User: The target is a DUF1707 domain-containing protein from an unclassified Streptomyces.

Target sequence: MTQEPVPWAGGEKLDQRVSHEDRERVAEVLRVAAGDGRLSLEELEERLESCFGARTYGDLAPLVADLPGQAPVTPAEAVRTKDVVRVRRVGASLRYEGPWVAPRRLEAEVRGGNVVLDFSTATVRGAVTHVDVELRGGNLRLIVPDGYSVDADEIDIRGGSVRHRHAQDRPQGIPITHQIVITGKLTGGNVVIQPPRPPRRPGLLRRMLGGGK

Starting binder: HYDYSEEEKEEILEDIYFFLIAALNTLSRAIDGDDEEAEEDAELYEEGYEFYKQRYRELLEALQ

Predicted structure:
């Protein structure tokens, strides 16, 4: 076997029913494959339809059996990669969360997905990280710890805005030691800049629907 | 009427398609309550929807 299995494929009971979360995980794998050119848009649409209709793990497993899993960037690869990392996603999100090494310059092209950069768990280099995005049909979210500043003056945004969430919660007097400079173009979406947040209560929609949903 | 290349037409339609997929997946996560960020993000797609709706109207006018 030359492919990494999905988390539920090895030794799992194939006749067990899937959750919505299981279907979403498979759908993300399919979207990444389309963004990498391993699936056409027509193939993606067909497999997504089957994914949403799946009832058991046996229904889901064939949809990704011929696709490798998404390979994470390891710390060693990030160090060997020069100062620039280039990433492309179509119909899939790009997420740098948990421990990761930020390049000095990230160039991301994403269509129909979100970009999430969590700098609270990142290792940064030097005084500045450049983030150049071409994002169409999605949002750019930055989780920015104390001691960081964000310069979004140069990004071209069409059909959206730069939004700061919870900015007034920032502690006073913390010196800025790192700057994130955002450039490029964002169409049909927003830049959202926020501090790291503690775990929250269950979703507002579920509470508003009164648990009967 | 503007004369869109075949590549431009395909790009507009693909962008609309993938935008709608991203919006529906965000809404699905928000409804399940499994992703608080998805709930907060769902309202952000309104601006993107209006932008792509206008782009689609422009494409249709160019085909007249």
């Amino acid at each position: 076997m030359t492919q990494e299995p999905v988390p539920w494929a090895g030794g799992e009971k194939l006749d067990q029913r899937v959750s919505h979360e299981d279907r979403e995980r498979v759908a993300e794998v399919l979207r990444v494959a389309a963004g990498d050119g391993r699936l056409s848009l027509e193939e993606l649409e067909e497999r997504l339809e089957s994914c949403f209709g799946a009832r058991t793990y046996g229904d889901l497993a064939p949809l990704v059996a011929d696709l490798p899993g998404q390979a994470p960037v390891t710390p060693a690869e990030a160090v060997r990669t020069k100062d620039v990392v280039r990433v492309r996603r179509v119909g899939a999100s790009l997420r740098y969360e948990g421990p990761w090494v930020a390049p000095r310059r990230l160039e991301a092209e994403v269509r129909g997905g979100n970009v999430v950069l969590d700098f609270s768990t990142a290792t940064v280099r030097g005084a500045v990280t450049h983030v150049d995005v071409e994002l169409r049909g999605g949002n750019l979210r930055l989780i920015v710890p104390d001691g960081y500043s964000v310069d979004a003056d140069e990004i071209d945004i069409r059909g959206g805005s730069v939004r700061h969430r919870h900015a007034q919660d920032r502690p006073q007097g913390i010196p800025i030691t790192h700057q994130i400079v955002i450039t490029g173009k964002l169409t049909g979406g927003n830049v959202v800049i926020q501090p790291p947040r503690p775990p929250r209560r269950p979703g507002l929609l579920r509470r508003m629907l009164g648990g009967g949903k | 009427h503007y004369d869109y290349s075949e590549e431009e037409k395909e790009e507009i339609l693909e962008d609309i398609y993938f935008f709608l997929i991203a919006a529906l997946n965000t809404l699905s996560r928000a409804i399940d309550g499994d992703d608080e960020e998805a709930e907060e993000d769902a309202e952000l797609y309104e601006e993107g929807y209006e932008f792509y709706k206008q782009r689609y109207r422009e494409l249709l006018e160019a085909l007249q």

Expert: All structures and binding effects here are predictions, not measurements, and may be mistaken.

User: What does the binder substitution Arg29→Tyr do?

Expert: Arg29 sits in the first helix, near the like-charged target Arg95. Computed binding is essentially unchanged. Tyrosine removes that pairing but finds no lasting partner, so the repulsion seems to cost little.

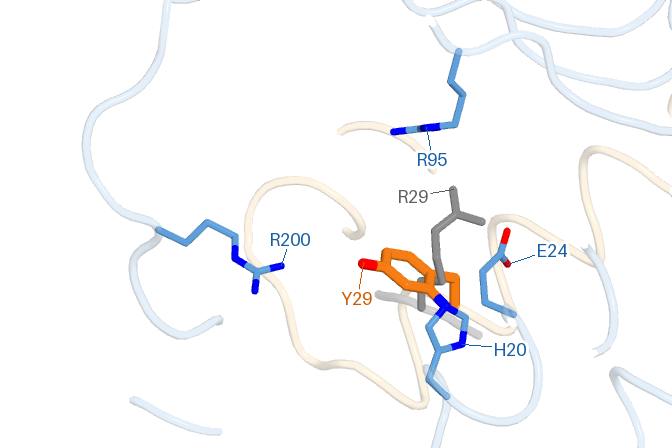
Arg29→Tyr near target Arg95 and Arg200, with the old side chain gray, the new one orange and target residues blue. Throughout, dashed lines are the polar contacts of just the one model drawn; the description keeps to bonds found in a majority of the models.

User: What about Asp34→Leu, in the binder's loop?

Expert: Asp34 has no stable contact with the target. The variant is predicted to bind about as well. Leucine only grazes target Arg206, probably burying too little surface to matter.

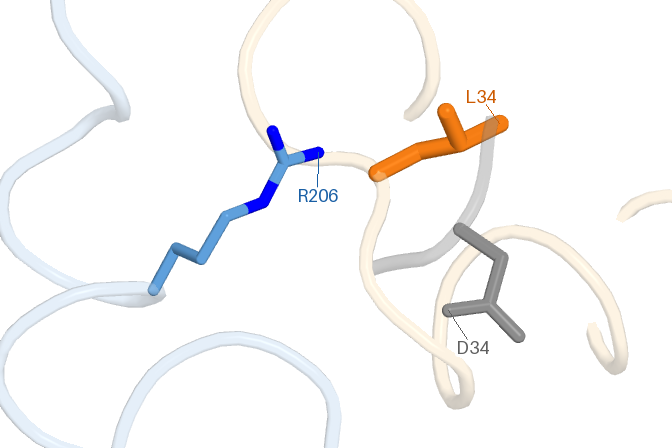
Asp34→Leu beside target Arg206, with the old binder laid onto the new pose.

User: And Glu37→Tyr with Phe51→Ile, both in the second helix?

Expert: Glu37 lies near the like-charged target Glu97, while Phe51 rests against target Arg158, Gly159, Thr187 and Gly188. This is a poorer predicted binder. No reliable pose emerges. Isoleucine may cover that glycine-rich surface less well than a flat ring, but either substitution could be responsible.

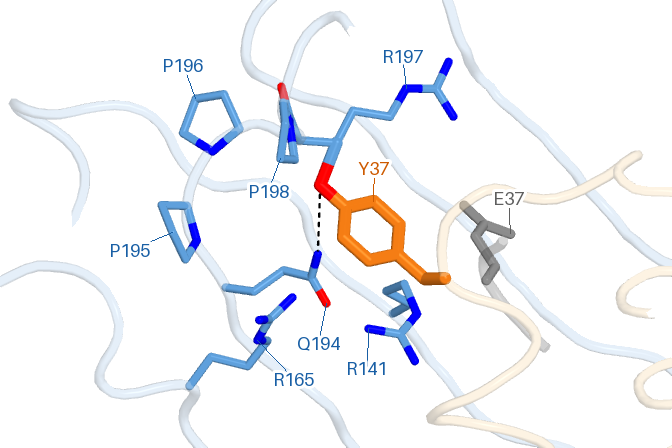
Glu37→Tyr with target residues including Arg141, Arg165 and Arg197.

User: How does Tyr17→Phe fare?

Expert: Tyr17, in the first helix, has no regular target partner. Computed binding holds level. Phenylalanine has none either, which suggests the hydroxyl is dispensable.

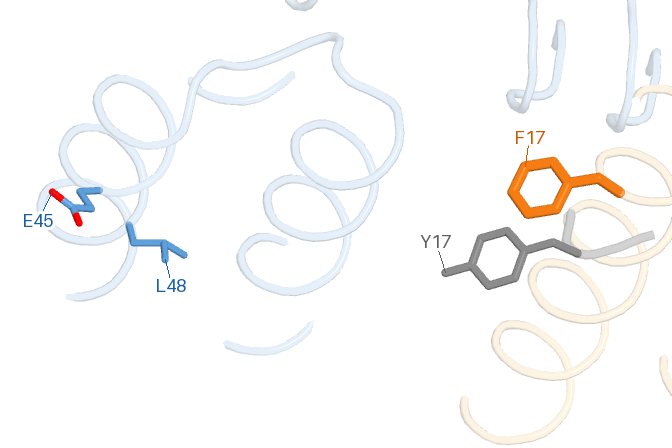
Tyr17→Phe with target Glu45 and Leu48.

User: What happens with Gly33→Gln?

Expert: This loop glycine just brushes target Arg206. Predicted binding stays about the same. Glutamine makes no lasting contact, and binder Glu40 loses a backbone hydrogen bond to target Arg165 at no evident cost.

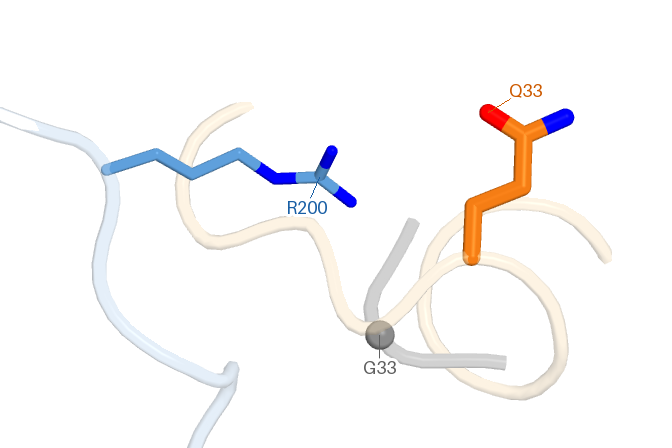
Gly33→Gln near target Arg200, with the old binder laid onto the new pose.

User: Does the charge reversal Glu39→Arg matter?

Expert: Glu39, in the second helix, leans on Leu204 in the target's tail. Computed binding hardly moves. Arginine gives up that contact while binder Asp34 picks up a hydrogen bond to the backbone of target Gly203, so these tail contacts may be interchangeable.

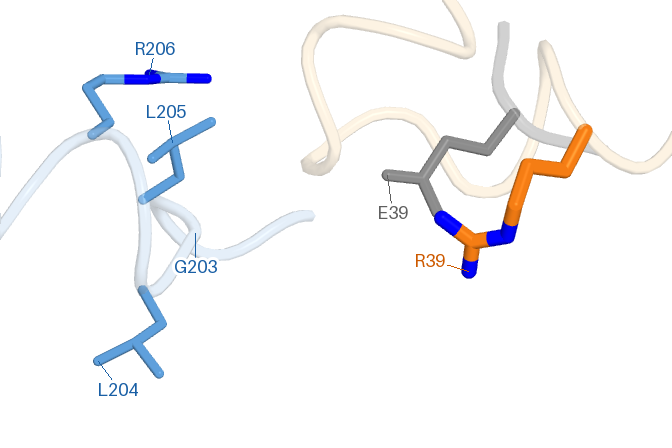
Glu39→Arg beside target Gly203, Leu204, Leu205 and Arg206.

User: And Ile31→Phe?

Expert: Ile31, late in the first helix, makes no persistent target contact. The result is a comparable predicted binder. The ring does reach target Leu205 and Leu209, but this tail may be too mobile for the packing to pay off.

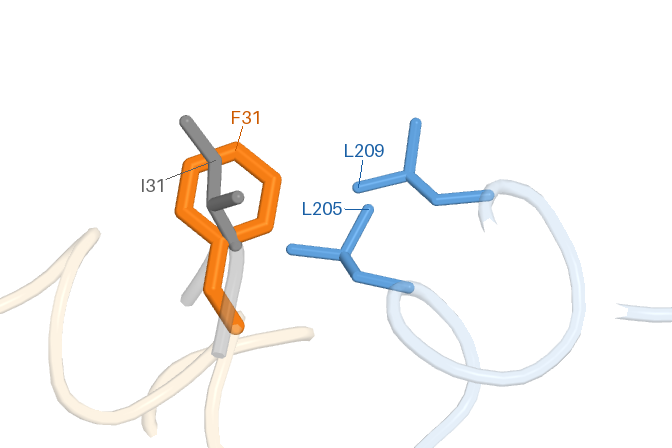
Ile31→Phe with target Leu205 and Leu209.

User: What about Glu14→Phe together with Asp15→Gln?

Expert: Both first-helix acids form salt bridges with target Arg111, and Asp15 also pairs with and lies against target Arg136. Computed binding goes down. The variant has no dependable pose. Losing the negative charge facing these arginines is a likely cause, though the substitutions cannot be judged separately.

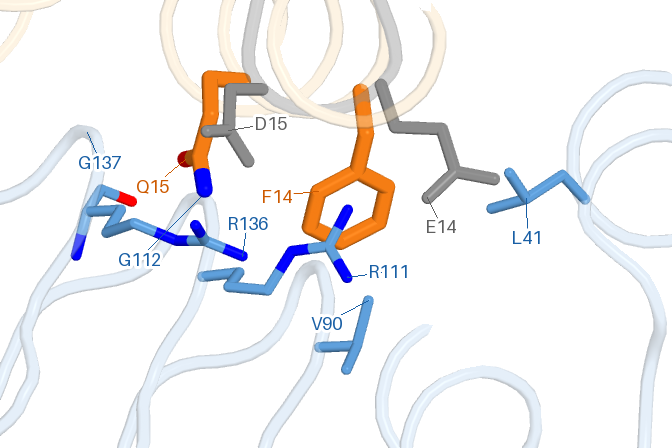
Glu14→Phe and Asp15→Gln near target Arg111 and Arg136, with the variant laid onto the earlier design's pose.

User: What does Asn25→Asp do?

Expert: Asn25, in the first helix, has no settled contact with the target. Predicted binding is much the same. Aspartate only skims target Ser93 and Arg95, apparently without forming a useful salt bridge.

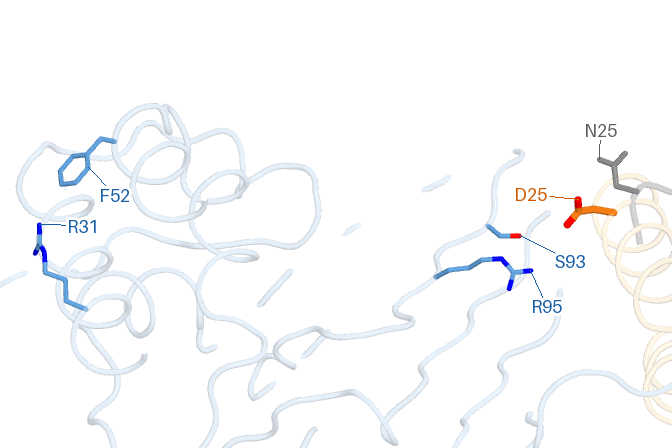
Asn25→Asp near target Ser93 and Arg95.

User: And Ala22→Asn?

Expert: Ala22, in the first helix, sits against target Gly112. Computed binding goes up, and this becomes the best design so far. Asparagine contacts target Gly112 and Gly113 and hydrogen-bonds to target Asn114 and the backbone of Gly137. Glycine loops leave their backbone accessible, which probably suits a short side chain that can both donate and accept hydrogen bonds.

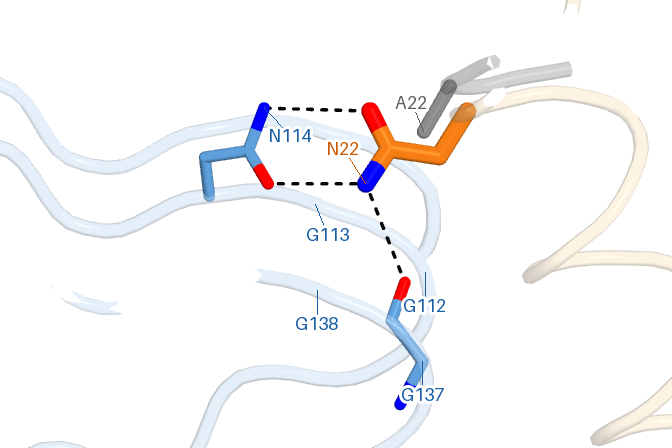
Ala22→Asn among target Gly112, Gly113, Asn114 and Gly137.

User: With Asn22 kept, what do Glu36→Lys and Arg55→Lys do?

Expert: Both are in the second helix. Glu36 now forms salt bridges with target Arg197 and Arg206, while Arg55 has no steady partner. Computed binding shows no real change. Neither lysine engages the target, suggesting that those bridges to the tail are expendable.

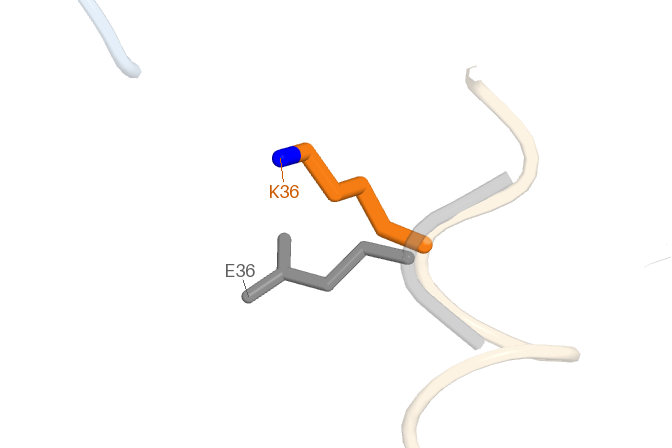
Glu36→Lys, with the old binder laid onto the new pose and no target residue close enough to draw.

User: What about Gly48→Pro, within the second helix?

Expert: Gly48 makes only glancing contact with target Gly159 and Gly188. The variant is a better predicted binder and is now the best design so far. Proline nestles against target Gly188 and Gly189, and binder Glu47 gains a hydrogen bond to target Ser161, although binder Tyr45 loses one to target Asn114. Proline often strains a helix, but here its compact ring plausibly fills space that glycine leaves empty.

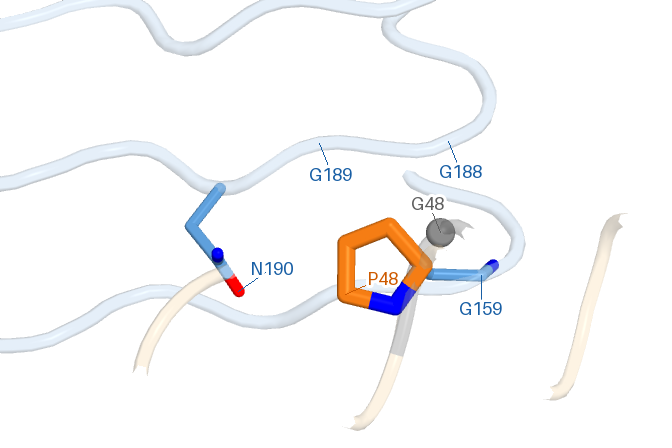
Gly48→Pro with target Gly159, Gly188, Gly189 and Asn190.

User: Building on Asn22 and Pro48, how does Phe51→Tyr fare?

Expert: Phe51 lies against target Arg158, Gly159 and Thr187. Predicted binding is about equal, so the substitution is not kept. Tyrosine covers the same residues, and its hydroxyl seems to add nothing.

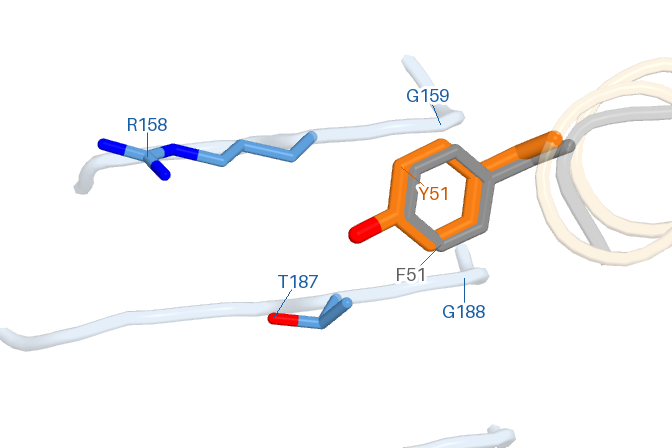
Phe51→Tyr with target Arg158, Gly159, Thr187 and Gly188.

User: And Phe18→Tyr?

Expert: Phe18, in the first helix, covers target Val90, Gly91, Arg111 and Gly112. Computed binding again stays level. Tyrosine keeps these contacts, so the flat ring is probably what counts.

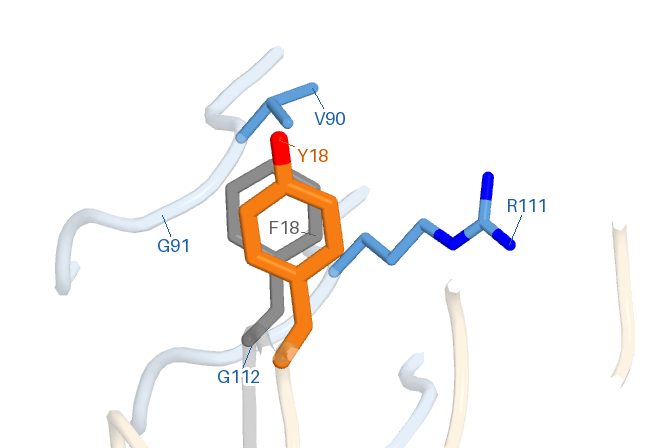
Phe18→Tyr against target Val90, Gly91, Arg111 and Gly112.

User: What if Tyr45→Asn is combined with Phe51→Tyr?

Expert: Tyr45, in the second helix, now only brushes target Asn114 and Asn139, and Phe51 rests on target Arg158, Gly159 and Thr187. Computed binding goes up sharply, and both substitutions enter the best design so far. Tyr51 keeps the same partners, and Asn45 merely grazes target Asn139. Nearby, binder Asp41 gains a hydrogen bond to Asn139 and loses its salt bridge to target Arg165, while binder Glu40 takes over from Glu37 in pairing with target Arg141.

Since Phe51→Tyr alone is neutral, the gain points to Asn45 or to the combination. Removing a bulky ring may let neighboring polar groups settle better, but the contacts do not fully explain so large an effect.

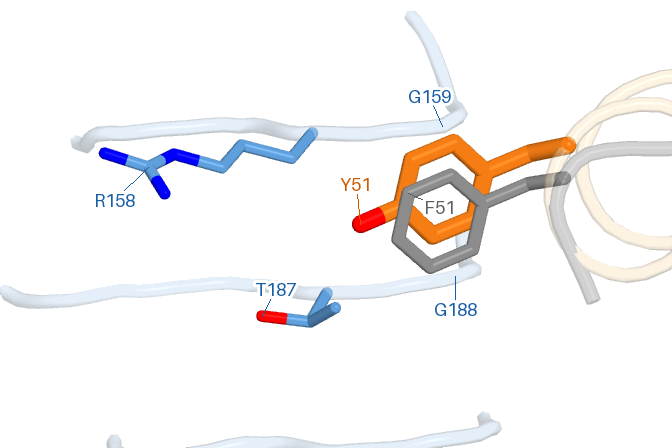
Phe51→Tyr, part of the paired substitution, with target Arg158, Gly159, Thr187 and Gly188.

User: From there, what do Asp41→Ser and Leu44→Pro do?

Expert: In the second helix, Asp41 hydrogen-bonds to target Asn139 and pairs with target Arg141. Leu44 lies against target Arg163 and makes a backbone hydrogen bond to target Asn190. This is a far poorer predicted binder. Neither new residue holds a contact, the pose shifts, and binder Glu14 and Asp15 lose their salt bridges to target Arg111. Serine removes a charge and proline may distort the helix here, so either or both could be the cause.

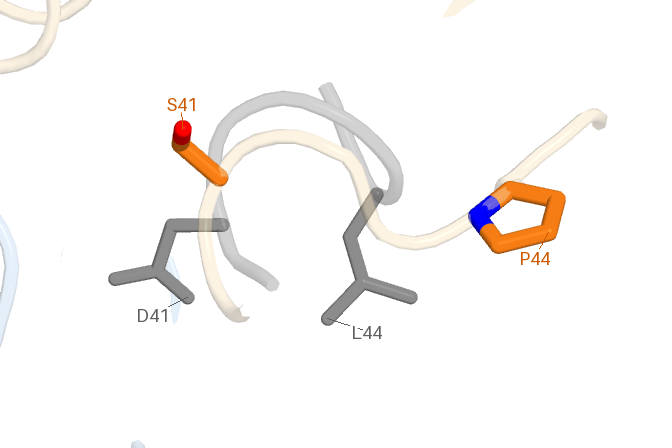
Asp41→Ser and Leu44→Pro, with the old binder laid onto the new pose and no target residue close enough to draw.

User: What does the reversal Asn22→Ala do in this round?

Expert: Asn22 still touches target Gly112 and Gly113 and hydrogen-bonds to target Asn114 and Gly137. Computed binding goes down, so Asn22 stays. Alanine retains only the Gly112 contact, supporting the idea that the amide's reach and hydrogen bonds provide the benefit.

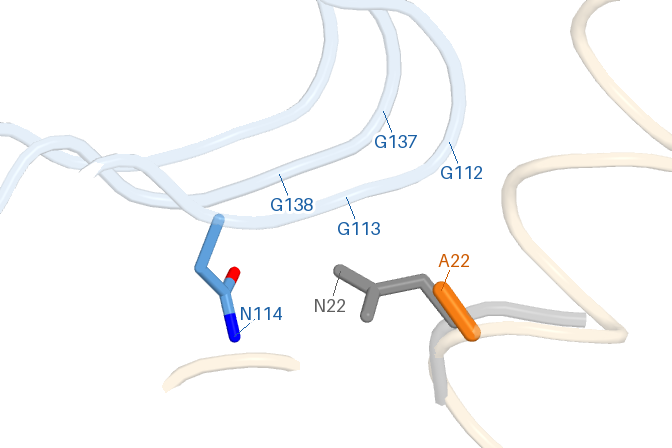
Asn22→Ala among target Gly112, Gly113, Asn114 and Gly137.

User: And Gly33→Tyr?

Expert: In this design the loop glycine has no lasting target contact. Predicted binding is little changed. Tyrosine, like glutamine earlier, finds no partner, so this position seems peripheral.

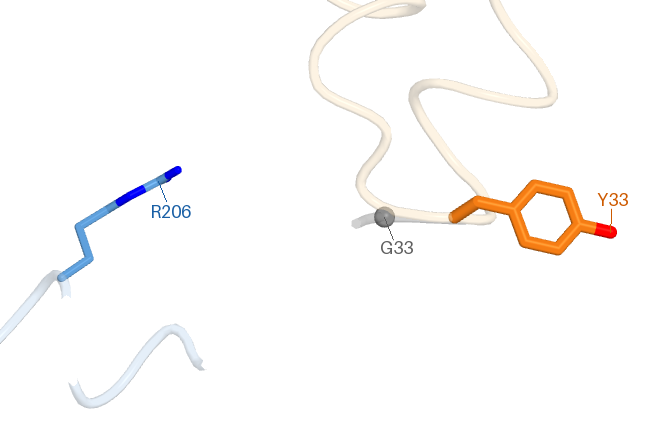
Gly33→Tyr near target Arg206.

User: Which design is best overall?

Expert: The one combining Ala22→Asn, Tyr45→Asn, Gly48→Pro and Phe51→Tyr. It is a far better predicted binder than the start, with a confidently modelled interface.

Final binder: HYDYSEEEKEEILEDIYFFLINALNTLSRAIDGDDEEAEEDAELNEEPYEYYKQRYRELLEALQ

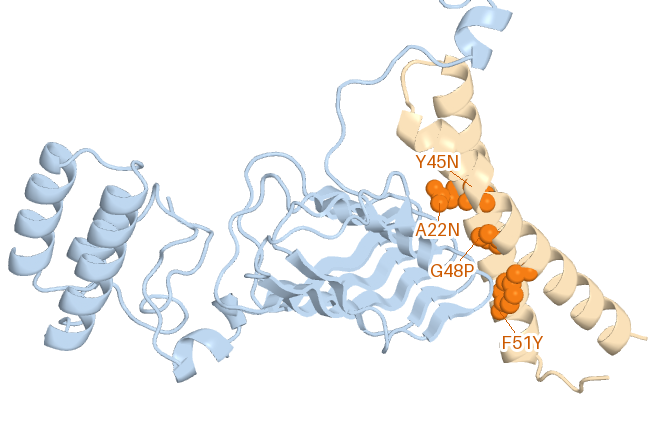
The final complex, with the target pale blue, the binder pale orange and the side chains that differ from the start as orange spheres.

User: What does this target want from a binder?

Expert: The predictions favor acids facing its arginines and close-fitting side chains on its glycine-rich loops. On the binder's first helix, Glu11, Glu14 and Asp15 meet target Arg111 and Arg136. Position 18 suits an aromatic ring, and position 22 an asparagine bonding to target Asn114 and Gly137.

On the second helix, binder Glu40 and Asp41 pair with target Arg141, Glu43 with Arg165, and Glu47 with Arg163, which Leu44 also contacts. Proline is favored at binder position 48, against target Gly188 and Gly189, and so is Asn45 alongside Tyr51, whose ring lies over target Arg158 and Gly159.

The predictions argue against shrinking Asn22 to alanine, and against the paired substitutions that remove the acids at 14 and 15, replace Asp41 and Leu44, or replace Glu37 and the ring at 51. Changes in the binder's loop, or facing the target's tail, bring no computed gain.